# Shaping a minibinder against an HNH domain-containing protein

The surface this binder covers is made of helices and connecting loops, with nonpolar side chains lying among charged ones. It belongs to an HNH domain-containing protein from a marine sediment metagenome.

Target sequence: MKSERKRLTDRLDEIILKIIRLVHKGKCQRCKKDVEGSNSQTSHIVPKGNGASWRRFDLGNIQHLCHYCHLGWWHKNILEAAAWFRDNWPHLDTYLEKYRGGKPAIIKTFEMKDLLEQYKQKLKDLKGD

The starting binder has 63 residues, forms two helices joined by a loop, and has no dependable placement on the target.

Starting sequence: MKKELKKAIAAFKLAFELGIEAIRYQKKQQGNPNAPVTAKELIQLLELNKKYVDDIIEVLKKM

The two are predicted to dock like this:
Amino acid sequence: MKSERKRLTDRLDEIILKIIRLVHKGKCQRCKKDVEGSNSQTSHIVPKGNGASWRRFDLGNIQHLCHYCHLGWWHKNILEAAAWFRDNWPHLDTYLEKYRGGKPAIIKTFEMKDLLEQYKQKLKDLKGD
Amino acid sequence: MKKELKKAIAAFKLAFELGIEAIRYQKKQQGNPNAPVTAKELIQLLELNKKYVDDIIEVLKKM
């Protein structure tokens, strides 16, 4: 049986993918190709760690990448990927600094609930509802 | 058509808000949390979000 925090984490991960996919119009941010299904993935600029944390759920710390650009490029060529990101999205470099070198700040359960409600509204807006 | 416009505007709003949040965080880290966003910062942010603006314009042209 999943804990409440695990259920909220799964819900937040799921809604975040939906949001970031819509913001980027279903396209991989790096290769610009249309992606669908399991090929549509979230990629964290600063790694999320294993648990629930503020940086795991921070939309500014998240990219929409296809499977290859996520696992074949970003993870295998991290220095190249970081340089590309700085050249193509300089303000997001602030997120690298925001979380660089630190341990993930733990998000409290009530904060996860609040964030989930906020993201439900963002998703609704992105769907035109 | 109104739904497509709402979607395009929402995407721009979120992308722009994330950019502003990054700028504000940078100012906070520099010890100037109340410093206003400069014209140079806004120009750079708008240039980065050009694709979202173009999408809005394209939708409007179809209406």

All structures and outcomes here are computed, and only experiments could confirm the predicted effects on binding. Every swap is in the binder, and each trial is built on, and compared with, the best design so far.

## Trial 1: L14F, Y25K and Y52D

What happens with L14F and Y25K in the first helix and Y52D in the second? The design ranks worse. Two aromatic rings give way to charges while a leucine becomes aromatic, but neither version docks reliably, so contacts cannot explain the drop.

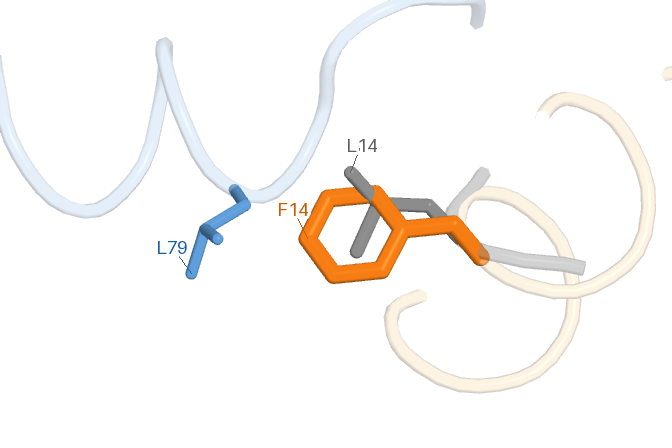
L14F near target L79, with the old binder laid onto the new pose; old side chains are gray, new ones orange and target residues blue. Throughout, dashed lines are the polar contacts of just the one model drawn; the text goes by what most predictions agree on, which may be fewer bonds.

## Trial 2: L18E, L48M and N49V

How do L18E in the first helix and L48M and N49V in the second fare? They rank worse together. Position 18 gains a charge, 48 becomes more flexible and 49 turns nonpolar. The binder's placement remains uncertain, leaving the cause open.

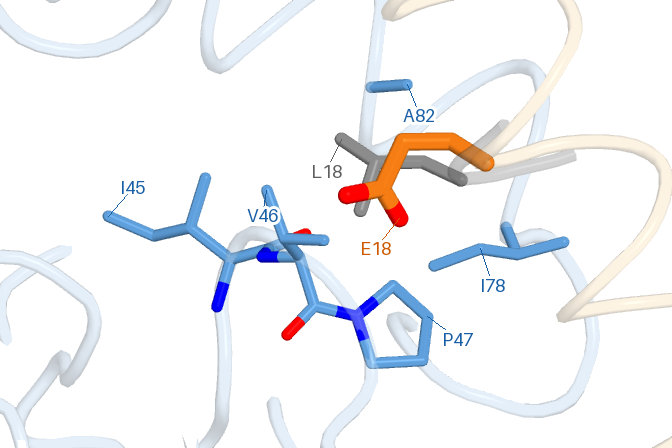
L18E with target I45, V46, P47, I78 and A82, the old binder laid onto the new pose.

## Trial 3: Y25H

What does Y25H do alone? This first-helix swap ranks worse. Histidine offers a smaller, more polar ring than tyrosine, though there is no trustworthy interface in which to judge that difference.

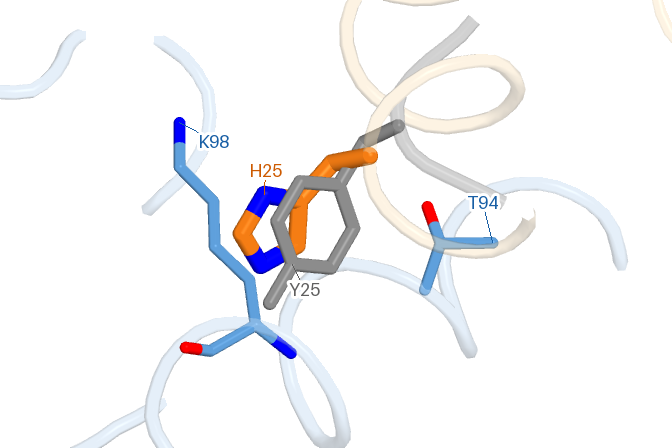
Y25H with target T94 and K98.

## Trial 4: L48A

What follows from L48A in the second helix? The design ranks better, and the swap is carried forward. The binder now has a defined placement, with A48 just grazing target H91. So light a contact suggests that the benefit comes from removing bulk: leucine may have kept the helix from settling.

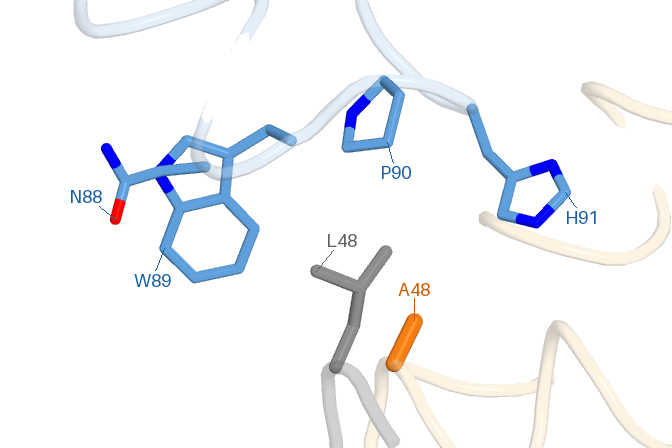
L48A with target N88, W89, P90 and H91.

## Trial 5: A8R and A15Q

How does the first helix respond to A8R and A15Q? The pair ranks far worse. Neither alanine had a lasting contact with the target, yet with these longer, polar side chains the binder no longer docks reliably. Either swap, or both, could be responsible.

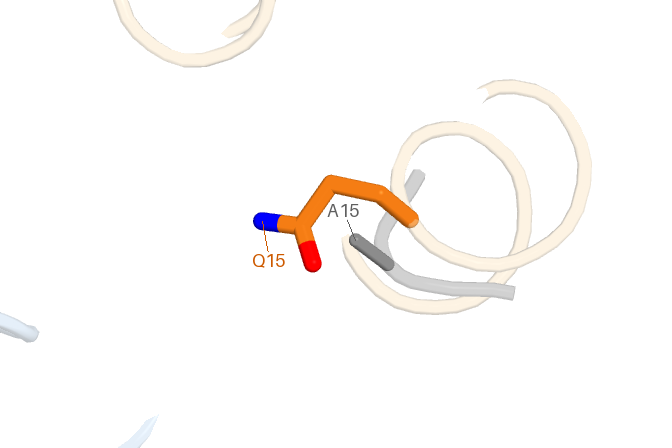
A15Q, laid onto the earlier design's pose, with no target residue close enough to draw.

## Trial 6: A10V, A11K and L45F

What about A10V and A11K in the first helix, with L45F in the second? The result ranks far worse. Beforehand, A10 rests against target D125 and L126, A11 brushes L126, and L45 lies against target H91. All three grow and the placement becomes uncertain, perhaps through crowding.

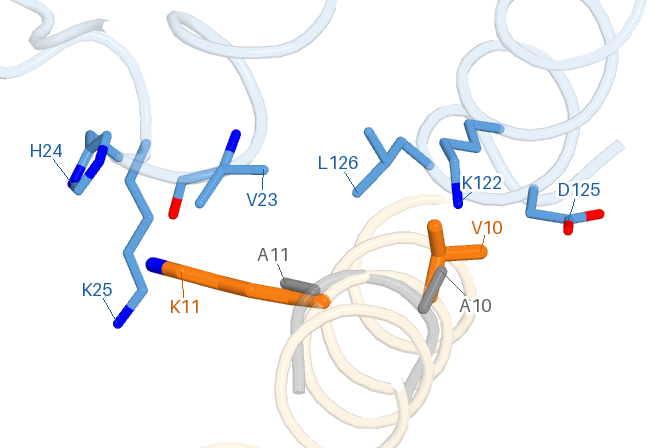
A10V and A11K, laid onto the earlier design's pose, with target V23, K122, D125 and L126.

## Trial 7: L18I, Q44M and K51E

Where do L18I, Q44M and K51E take the design? It ranks far better, and all three are kept. In the first helix, I18 meets target L59 and G60, as leucine did. In the second, Q44 only skimmed target H91, whereas nonpolar M44 sits against target P90. K51 lay along target W89, but E51 forms a salt bridge with target K25.

Binder A22 and Y25 also shift from target Y95 to T94, and A48 reaches P90. Pairing opposite charges and adding nonpolar contact are plausible benefits, but no swap is isolated.

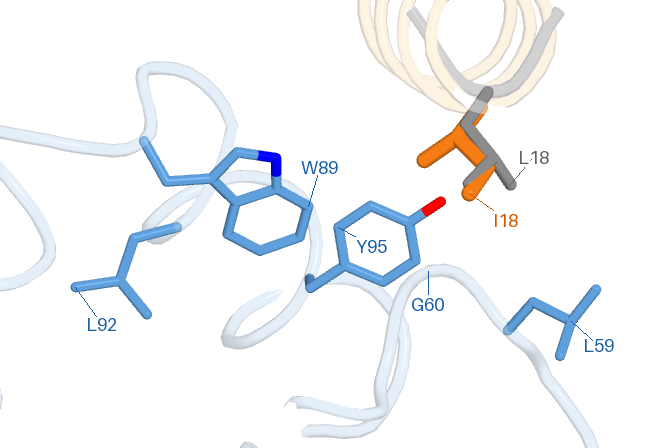
L18I with target L59, G60, W89, L92 and Y95.

## Trial 8: I18L and Y52V

What is the effect of I18L with Y52V? This variant ranks far worse. L18 keeps target G60 but loses L59. On the second helix, Y52 lay against target V23 and hydrogen-bonded to its backbone, while valine, short and lacking a hydroxyl, makes no lasting contact.

Binder A22 gains target Y95, but Q26 loses its hydrogen bond to target T94, and A48 leaves target P90. Losing the tyrosine is a plausible cause, although I18L may contribute.

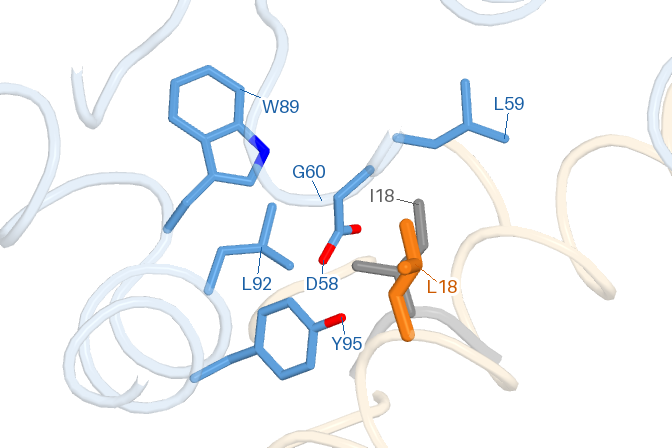
I18L with target D58, L59, G60, W89, L92 and Y95.

## Trial 9: A10N

How does A10N fare alone? It ranks far worse. Asparagine retains alanine's contacts with target D125 and L126 and adds a hydrogen bond to the D125 backbone, so the contacts do not explain the fall. Possibly the site is too tight, or asparagine, a poorer helix former, unsettles the first helix.

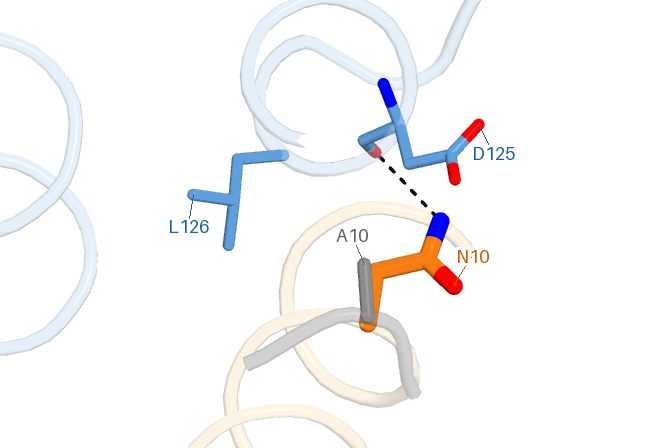
A10N with target D125 and L126.

## Trial 10: A10V and E21F

What comes of A10V with E21F, both in the first helix? The design ranks far worse and loses its defined placement. A10 sat against target D125 and L126, while E21 had no regular partner. Every replacement of A10 has accompanied a large drop, suggesting a need for a small side chain, though the new phenylalanine may also matter.

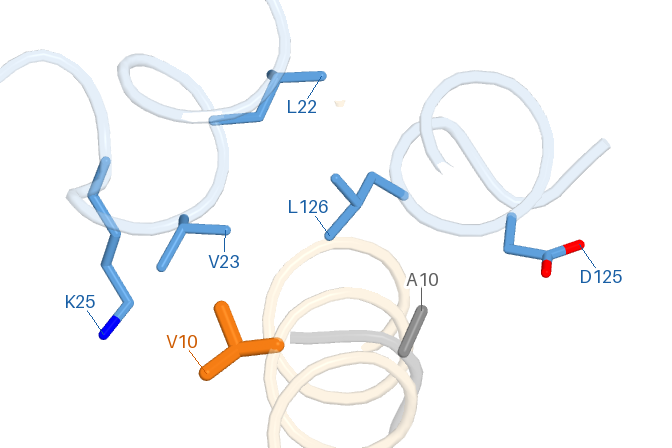
A10V, laid onto the earlier design's pose, with target L22, V23, K25, D125 and L126.

## Trial 11: K7Y

What does K7Y do early in the first helix? It ranks far worse. K7 lay alongside target K127, and with tyrosine the binder has no reliable placement. Lysine's slender, flexible chain may fit beside the target's tail where a broad ring cannot.

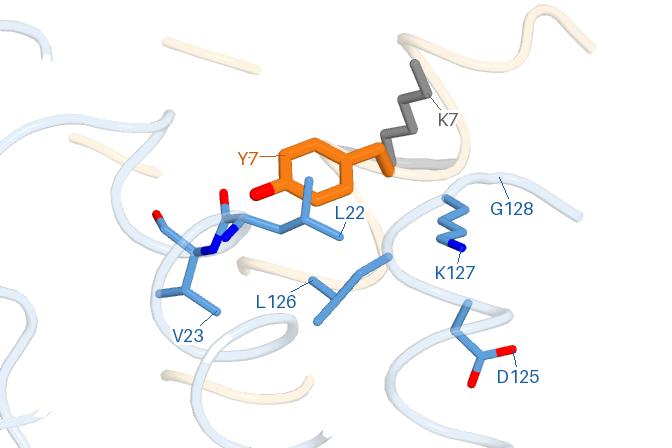
K7Y, laid onto the earlier design's pose, with target D125, L126, K127 and G128.

## Trial 12: I18T and Q26L

How do the first-helix swaps I18T and Q26L compare? They rank far worse, and docking becomes uncertain. I18 covered target L59 and G60, and Q26 touched and hydrogen-bonded to target T94. Threonine brings a hydroxyl to a nonpolar contact, while leucine cannot make glutamine's bond. Either mismatch could matter.

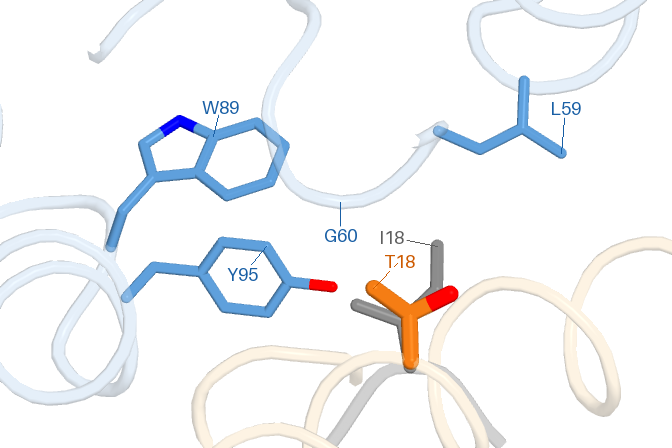
I18T with target L59, G60, W89 and Y95.

## Trial 13: K3F, K6A and I18A

What happens when the first helix takes K3F, K6A and I18A? It yields a design that ranks far worse, with no dependable placement. Both lysines touched target G128, K3 formed a salt bridge with target D129, and I18 met target L59 and G60. The swaps remove positive charge near the target's acidic end and shrink a nonpolar contact, effects that cannot be separated here.

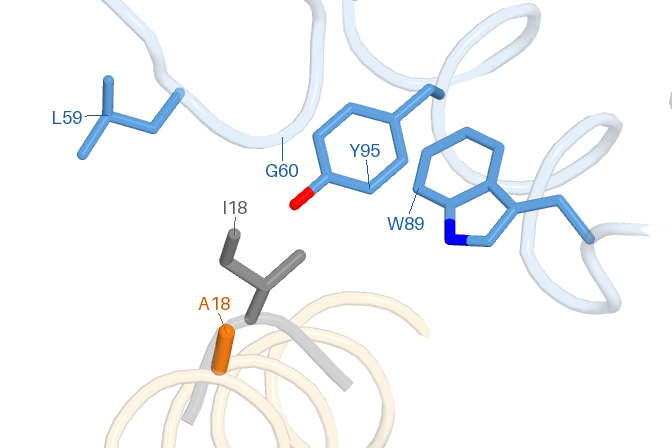
I18A, laid onto the earlier design's pose, with target L59, G60, W89 and Y95.

## Trial 14: E17Y and G19D

What do E17Y and G19D bring to the first helix? The variant ranks far worse. E17 formed a salt bridge with target K122, whereas Y17 finds no stable partner. G19 only grazed target H91, while D19 presses against it and forms a hydrogen bond.

Binder A22 gains target Y95, but Y25 loses contact with target T94 and Q26 loses its bond there. The missing salt bridge, or a helix nudged aside by aspartate, may outweigh the new bond.

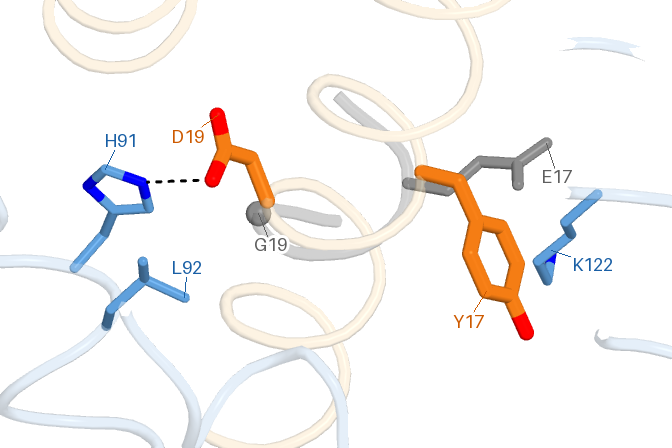
G19D and E17Y with target H91, L92 and K122.

## Trial 15: L45M

Does L45M in the second helix make a difference? It ranks worse. Leucine's faint contact with target H91 becomes an equally faint one with target P90. That explains little, although branched leucine may support the binder's own packing better than flexible methionine.

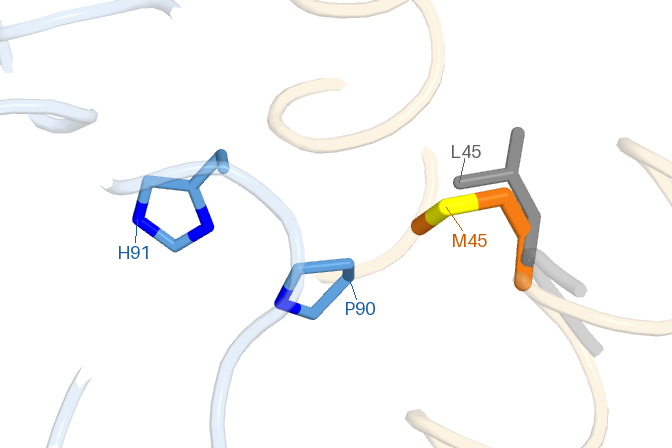
L45M with target P90 and H91.

## Trial 16: A15Q and A48V

How does A15Q fare alongside A48V? The pair ranks better and is carried forward. Unlike alanine, Q15 reaches target V23 from the first helix. In the second, V48 rests against target H91, where A48 met P90, and L45 settles against H91 too. Valine may offer a useful size between alanine and the original leucine.

Binder A22 and Y25 regain target Y95, while A22 leaves target H91 and T94, and Q26 loses its hydrogen bond to T94. Neither swap can take sole credit, but Q15, part of a large drop in trial 5, is evidently tolerated in this setting.

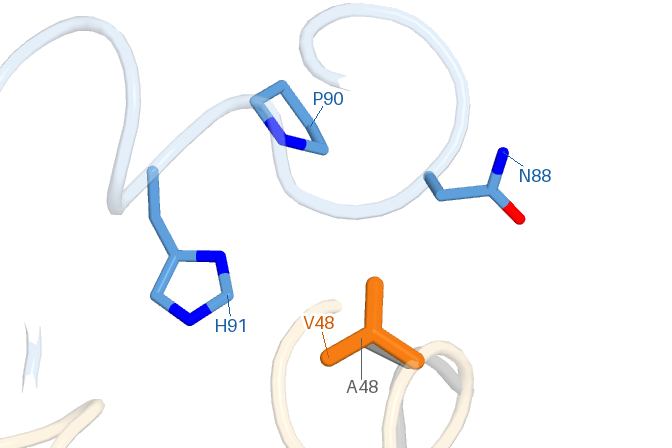
A48V with target N88, P90 and H91.

## Trial 17: N32K

What does N32K do in the binder's loop? The design ranks about the same, and the swap is not kept. Neither asparagine nor lysine holds a contact with the target, which may explain the indifference. Binder A22 picks up target H91 without apparent benefit.

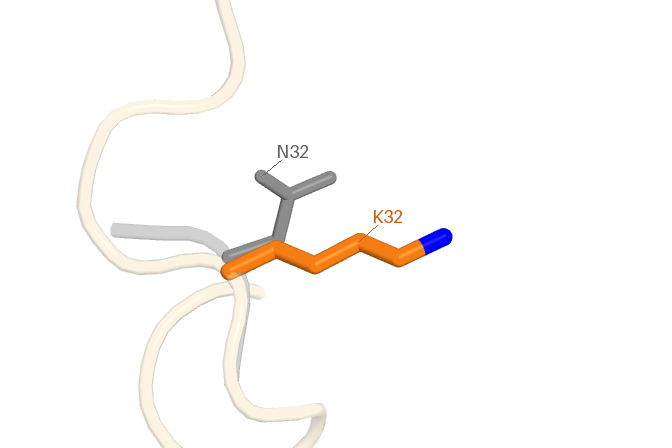
N32K, with no target residue close enough to draw.

## The resulting design

The overall best comes from trial 16, carrying A15Q, L18I, Q44M, L48V and K51E relative to the start. It ranks far better than the starting binder, and its interface is predicted with confidence.

Final sequence: MKKELKKAIAAFKLQFEIGIEAIRYQKKQQGNPNAPVTAKELIMLLEVNKEYVDDIIEVLKKM

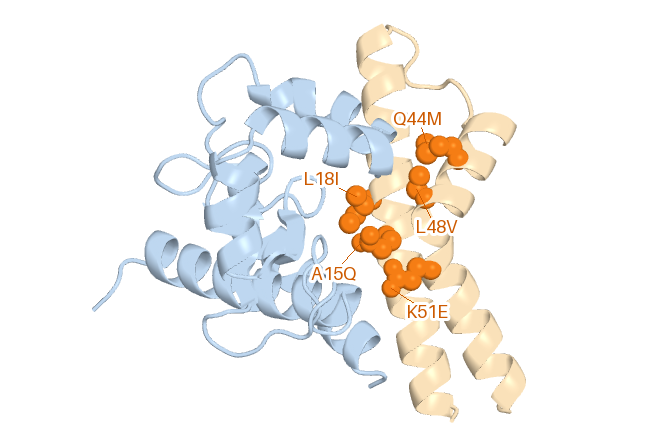
The final complex, with the target pale blue, the binder pale orange and side chains that differ from the start as orange spheres.

## What this target wants from a binder

The predictions favor a largely nonpolar middle. Binder L14 meets target V23, L59 and K122, and I18 meets L59. M44, L45 and V48 gather around target H91, with position 48 apparently suited to something smaller than leucine. Binder A22 and Y25 cover target Y95, Y25 also reaches target K98, and Q26 touches target T94.

Around this, the favored design sets acids against target lysines: E17 with K122, and E51 and D55 with K25. Binder Y52 supplies a ring against target V23 and hydrogen bonds to its backbone and to target H24, while Q15 also touches V23. Along the target's tail, the predictions favor binder lysines at 3, 6 and 7, and a small alanine at 10 against target D125 and L126.

Single swaps argue against asparagine at 10, tyrosine at 7 and methionine at 45. Combined swaps suggest, less firmly, avoiding small or polar residues at 18 and keeping E17 and Y52. An added hydrogen bond is no guarantee of stronger predicted binding, as both N10 and D19 make one in designs that rank far worse.